Engineer: The target is a PRC-barrel domain-containing protein from Cyanobacteriota: MFSIGDYVFNQKTGEIGEVIGFGHQILDSGYTTTLKVLVSQSEDSGRKIVITEDLYSAWTMWSNK

The starting antibody Fv, with heavy (H:) and light (L:) chains each numbered sequentially, is: VH: QVQLVQSGAEVKKPGSSVKVSCKASGGTVSSLVISWVRQAPGQGLEWMGWILPGFEALNYAQKFQGRVIITADESSNTAYMELNSLKSEDTAVYYCAKGNGRYRGGQYEINFPAGDIWGQGTMVTVSS VL: DIVLTQTPLSLPVSLGDQASISCRSSQSLEGSFGFRQLHWYLQKPGQSPKLLIYKVSNRASGVPDRFSGSGSGTDFTLKISRVEAEDLGVYFCSQSSVVTPTTFGAGTKLELK

Analyst: All structures and binding effects here are computed predictions, not measurements.

Engineer: What does H:I110M in CDR-H3 do?

Analyst: Predicted binding is about unchanged. Neither the starting design nor this mutant settles reliably on the target, so there are no contacts to compare. The start remains the best design so far.

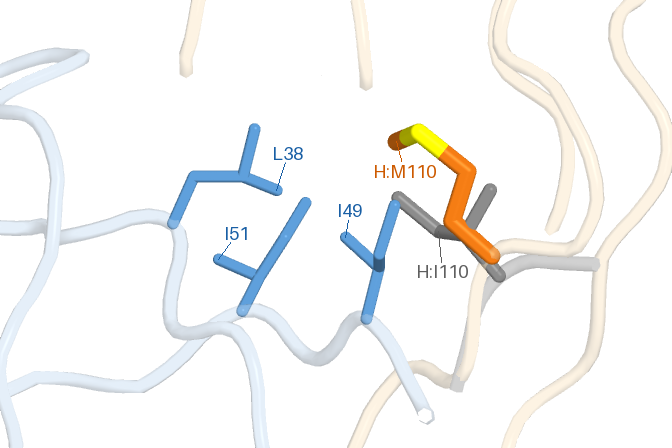
H:I110M near target Leu38, Ile49 and Ile51, with the old side chain gray, the new one orange and target residues blue. In every panel, a dashed line is a polar contact in that particular model; the text counts only contacts that most of the models share.

Engineer: And H:L52G in CDR-H2 with H:Q107F in CDR-H3?

Analyst: The pair is predicted to weaken binding and is dropped. One substitution removes a side chain and the other turns a polar one aromatic, but the placement is still too uncertain to explain the result.

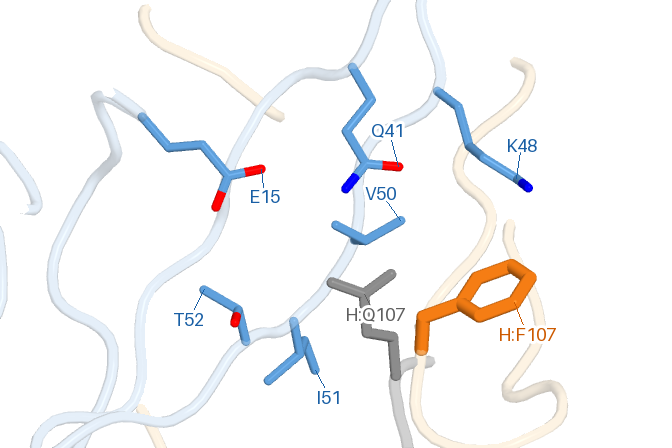
H:Q107F near target Glu15, Gln41, Val50 and Thr52.

Engineer: What about H:F55M in CDR-H2 with L:S32R in CDR-L1?

Analyst: This mutant is predicted to bind more tightly and becomes the best design so far. A credible pose now appears. H:Met55 lies against target Ile51 and Thr52, with a backbone hydrogen bond to target Lys36, while L:Arg32 rests on target Trp62. Flexible methionine may fit the strand surface better than a rigid ring, though either substitution could be responsible.

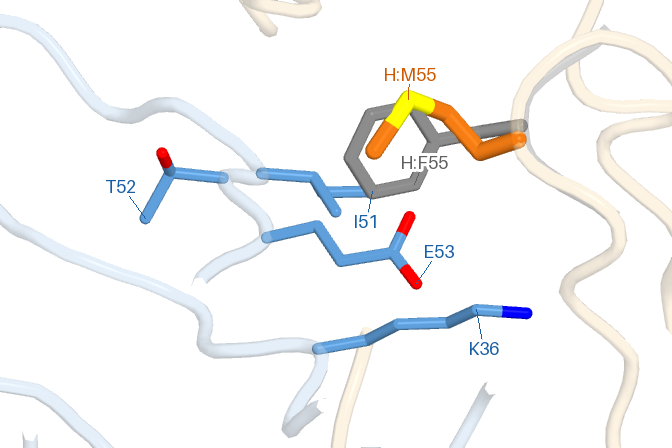
H:F55M with target Lys36, Ile51, Thr52 and Glu53.

Engineer: How do H:Y108W in CDR-H3 and L:G34P in CDR-L1 fare?

Analyst: They are predicted to weaken binding, so neither stays. H:Tyr108 has both a main-chain hydrogen bond and side-chain contact with target Ile51, and L:Gly34 grazes target Ile49. The mutant loses any dependable pose, perhaps through tryptophan's bulk or proline's backbone constraint.

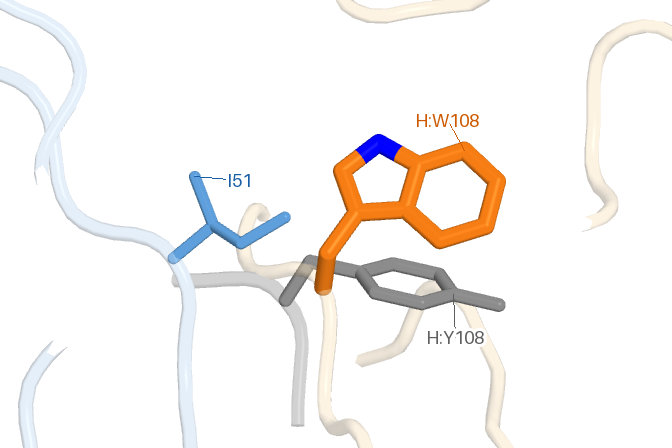
H:Y108W beside target Ile51.

Engineer: What happens with H:Q107R alone?

Analyst: It is predicted to strengthen binding and is carried forward. H:Gln107 hydrogen-bonds to target Gln41 and Thr52, whereas H:Arg107 keeps touching Thr52 and forms a salt bridge with target Glu15. That charge pairing plausibly drives the gain. The pose also shifts, bringing H:Pro113 onto target Ile49 and breaking the salt bridge between H:Glu109 and target Lys48.

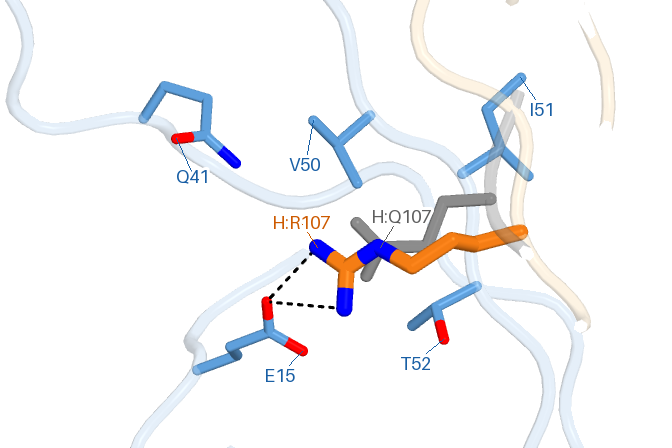
H:Q107R with target Glu15, Gln41, Val50 and Thr52.

Engineer: What if H:I110M is paired with L:E30L in CDR-L1?

Analyst: Predicted binding stays about level, and the pair is set aside. H:Met110 keeps isoleucine's main-chain bond and contact with target Ile49 and also reaches Ile51, but other contacts go, including that of H:Pro113 with Ile49. Neither L:Glu30 nor L:Leu30 engages the target consistently.

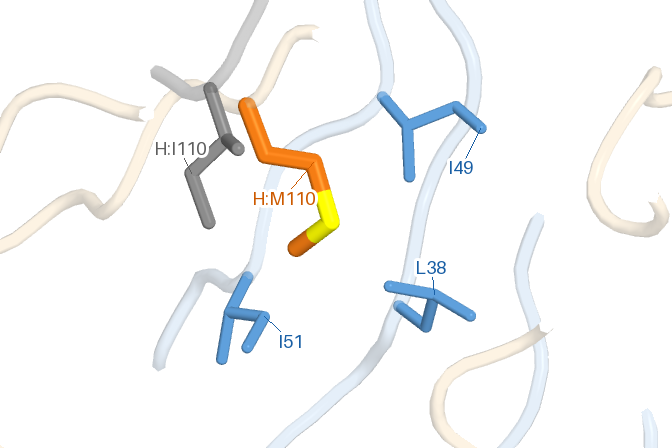
H:I110M with target Leu38, Ile49 and Ile51.

Engineer: And H:I110M with H:A57L in CDR-H2?

Analyst: Together they are predicted to strengthen binding, and both join the best design so far. H:Ala57 only brushes target Lys36, while H:Leu57 reaches Ile20, Lys36 and Ile51, probably burying more nonpolar surface. H:Met110 again spans target Ile49 and Ile51. Its earlier neutral results point toward the leucine, but no mutant isolates H:A57L.

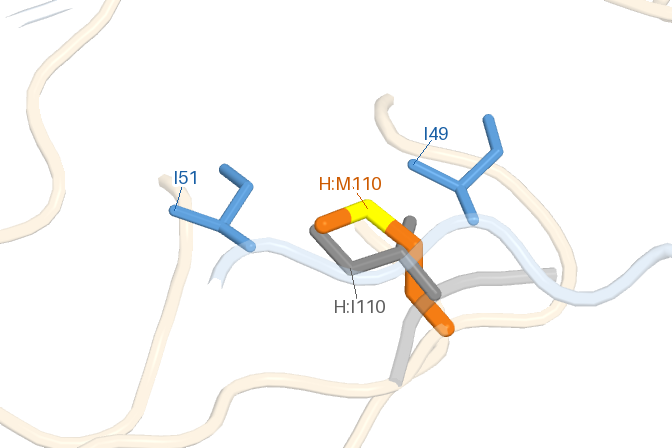
H:I110M with target Ile49 and Ile51.

Engineer: What do H:Y108R and H:M110W do?

Analyst: The mutant is predicted to bind far more weakly and is discarded. The pose moves, and the main-chain bonds from H:Tyr108 to target Ile51 and from H:Met110 to target Ile49 both vanish. H:Trp110 still contacts Ile51, but H:Arg108 scarcely does. The new side chains seem to disrupt the loop's pairing with this strand.

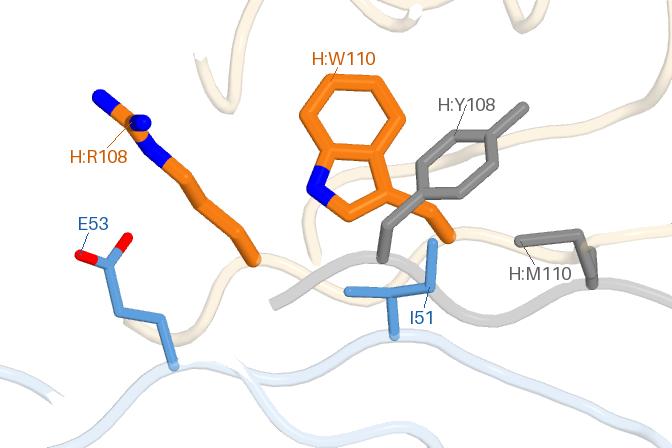
H:M110W and H:Y108R near target Ile51 and Glu53, with the old binder laid onto the new pose.

Engineer: How about H:Y108G with L:V98L in CDR-L3?

Analyst: These are predicted to weaken binding sharply, and neither is kept. H:Gly108 retains the main-chain bond to target Ile51, and L:Leu98 adds Ile51 to valine's contact with target Leu38. Those contacts don't explain the drop. Glycine may loosen the loop, or leucine may crowd it.

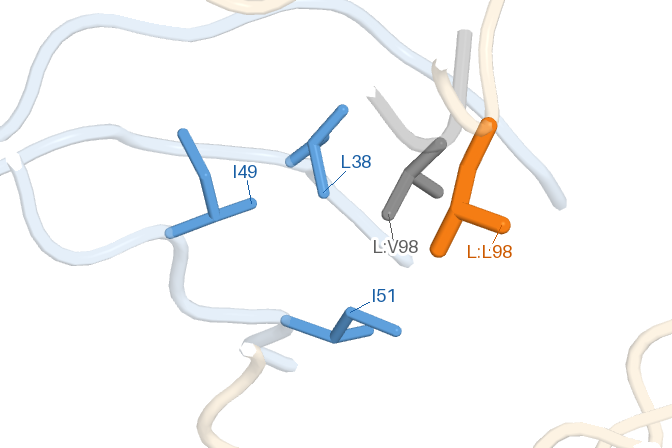
L:V98L with target Leu38, Ile49 and Ile51.

Engineer: And H:R107H with L:F35H in CDR-L1?

Analyst: The prediction is weaker binding, so both are left out. Shorter and mostly uncharged, H:His107 touches target Val50 and Thr52 but loses the Glu15 salt bridge. L:His35 contacts target Leu38, giving up phenylalanine's contacts with Gln41 and Arg47. Either loss could matter.

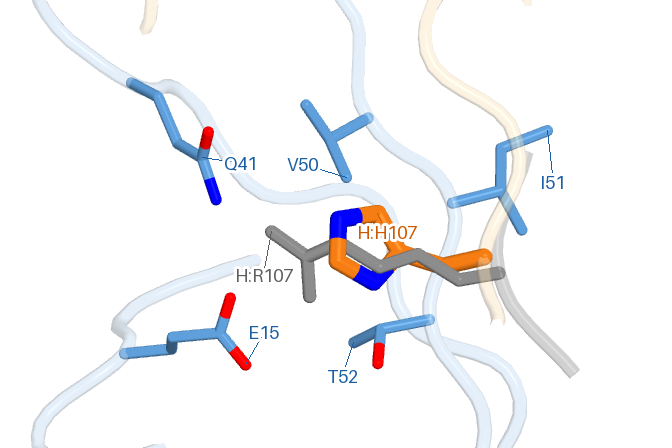
H:R107H with target Glu15, Gln41, Val50 and Thr52.

Engineer: What comes of H:Y108E with L:S97Y in CDR-L3?

Analyst: This mutant is predicted to bind much more weakly and goes no further. H:Glu108 keeps the main-chain bond to target Ile51. L:Tyr97 hydrogen-bonds to target Glu18, where serine only skims target Leu38, but L:Arg32 loses target Ser40 and Gln41. Every replacement of H:Tyr108 has accompanied a setback, suggesting tyrosine itself matters, although each came with a second substitution.

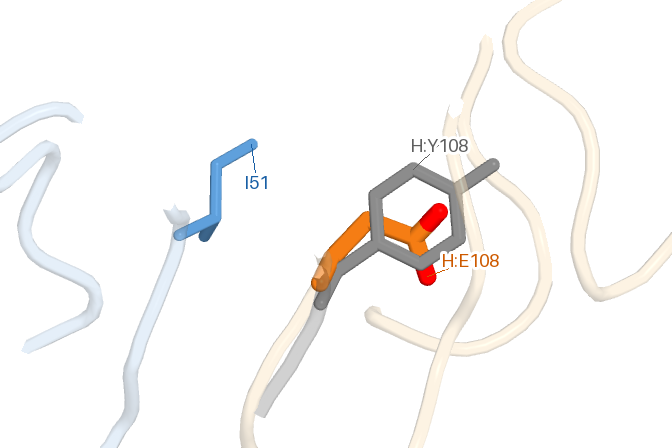
H:Y108E beside target Ile51.

Engineer: Does H:F112H in CDR-H3 change anything?

Analyst: It makes little difference to predicted binding and is not adopted. Neither ring has a lasting contact with the target, which may explain the tolerance. H:Met110 loses its contact with target Ile51 at no evident cost.

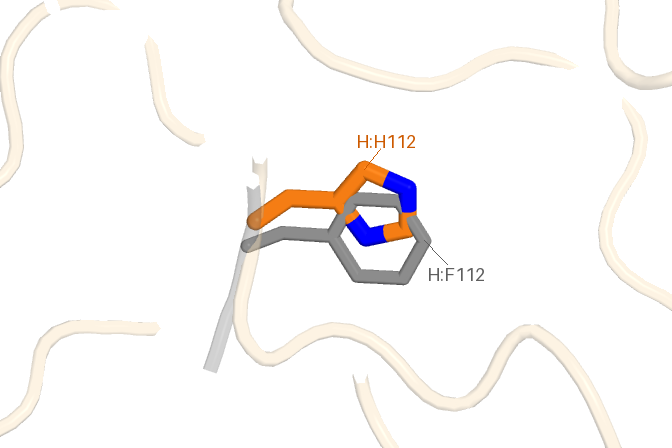
H:F112H, with no target residue close enough to be drawn.

Engineer: What about L:F35D with L:V98A?

Analyst: They are predicted to weaken binding, so the best design so far stands. L:Asp35 gains a salt bridge with target Arg47 but loses phenylalanine's contact and backbone hydrogen bond with Gln41. L:Arg32 and L:Gly34 lose their bonds to that glutamine too. L:Ala98 still touches target Leu38, with less nonpolar surface to offer. The new charge pair apparently cannot offset these losses.

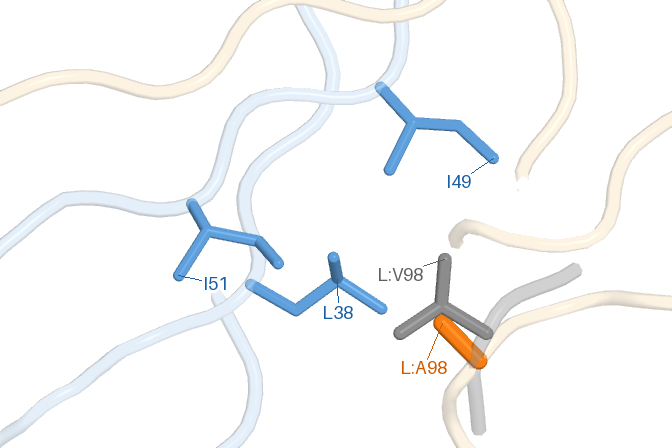
L:V98A with target Leu38, Ile49 and Ile51.

Engineer: And H:V33I in CDR-H1 with H:P113F in CDR-H3?

Analyst: This mutant is predicted to bind more tightly and becomes the best design so far. The direct contacts don't show why: H:Ile33, like valine, has no regular target partner, and H:Phe113 touches target Ile49 less than proline does. The effect may be indirect, since H:Tyr108 regains side-chain contact with target Ile51 and L:Phe35 settles against target Ser40 and Ile49.

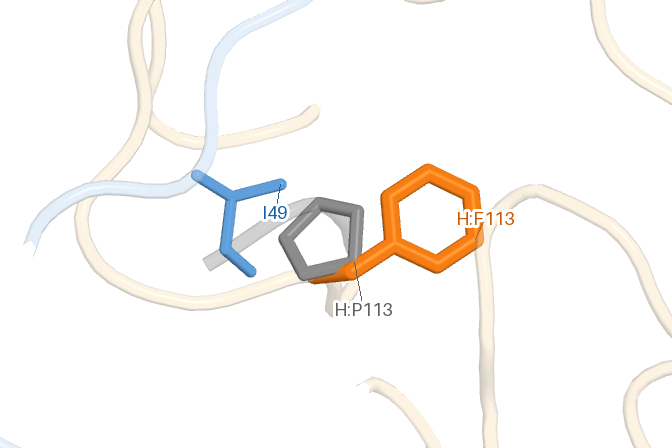
H:P113F beside target Ile49.

Engineer: How does H:F112V with L:V98M turn out?

Analyst: The combination is predicted to weaken binding and is dropped. H:Val112 loses phenylalanine's faint touch on target Ile49. L:Met98 extends beyond target Leu38 to Ile49 and Ile51, yet H:Gly106 loses its main-chain bond to target Glu53, and H:Met55 leaves target Thr52. The longer side chain may disturb the heavy-chain loops, or the smaller H:Val112 may support them less well.

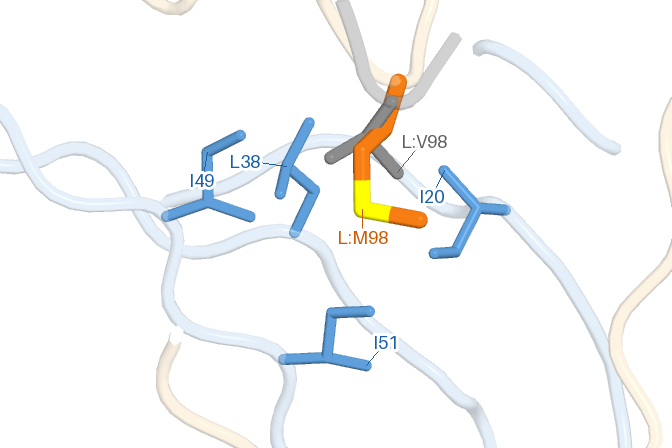
L:V98M with target Ile20, Leu38, Ile49 and Ile51.

Engineer: What about H:L57Q with L:K55D in CDR-L2?

Analyst: Predicted binding is essentially the same, so neither is kept. H:Gln57 preserves leucine's contact with target Lys36 and adds a hydrogen bond to the backbone of target Ile20. L:Asp55 gives up lysine's bond to the backbone of target Ser45 and only grazes Arg47. The gain and loss may cancel.

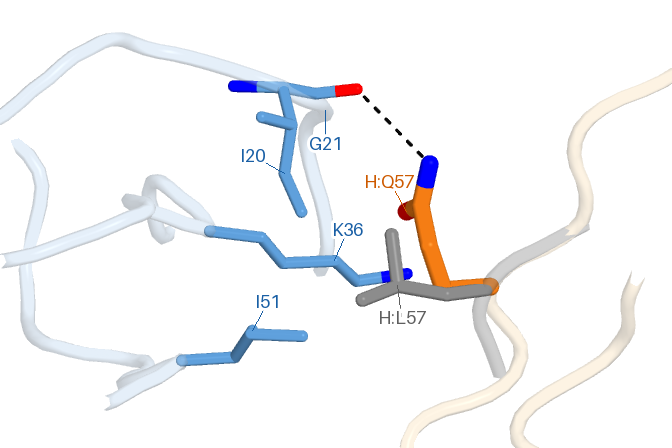
H:L57Q with target Ile20, Gly21, Lys36 and Ile51.

Engineer: Which design is best overall?

Analyst: The one carrying H:V33I, H:F55M, H:A57L, H:Q107R, H:I110M, H:P113F and L:S32R. It is predicted to bind far more tightly than the start, with moderate confidence in its interface.

Its sequence is: VH: QVQLVQSGAEVKKPGSSVKVSCKASGGTVSSLIISWVRQAPGQGLEWMGWILPGMELLNYAQKFQGRVIITADESSNTAYMELNSLKSEDTAVYYCAKGNGRYRGGRYEMNFFAGDIWGQGTMVTVSS VL: DIVLTQTPLSLPVSLGDQASISCRSSQSLEGRFGFRQLHWYLQKPGQSPKLLIYKVSNRASGVPDRFSGSGSGTDFTLKISRVEAEDLGVYFCSQSSVVTPTTFGAGTKLELK

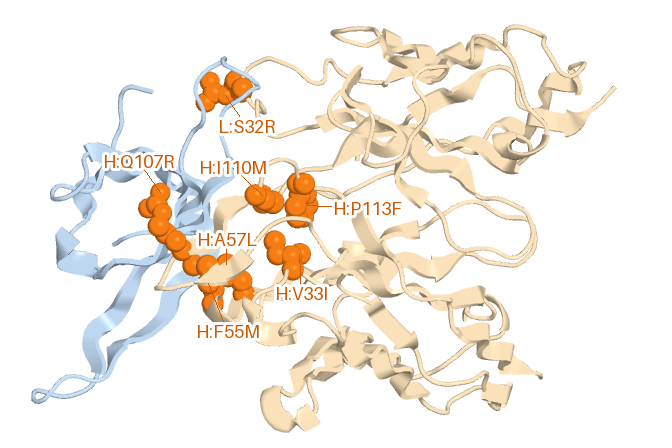
The final complex, with the target pale blue, the binder pale orange and side chains that differ from the start as orange spheres.

Engineer: What does this target want from a binder?

Analyst: The predictions favor a CDR-H3 that pairs its backbone with the target strand, through H:Gly106 to Glu53, H:Tyr108 to Ile51 and H:Met110 to Ile49. They favor tyrosine at H:108 and isoleucine or methionine at H:110. A long positive side chain at H:107 meets target Glu15, the clearest single gain, while acidic H:Glu109 meets target Lys48.

Alongside, H:Met55 covers target Ile51 and Thr52, and leucine, or possibly glutamine, at H:57 lies against target Lys36. Aromatic L:Phe35 and compact L:Val98 share target Leu38.

The predictions argue against replacing H:Tyr108, putting tryptophan at H:110, making L:35 polar or resizing L:Val98, though all these warnings come from paired substitutions. Extra contacts tend not to help when existing backbone hydrogen bonds are lost along the way.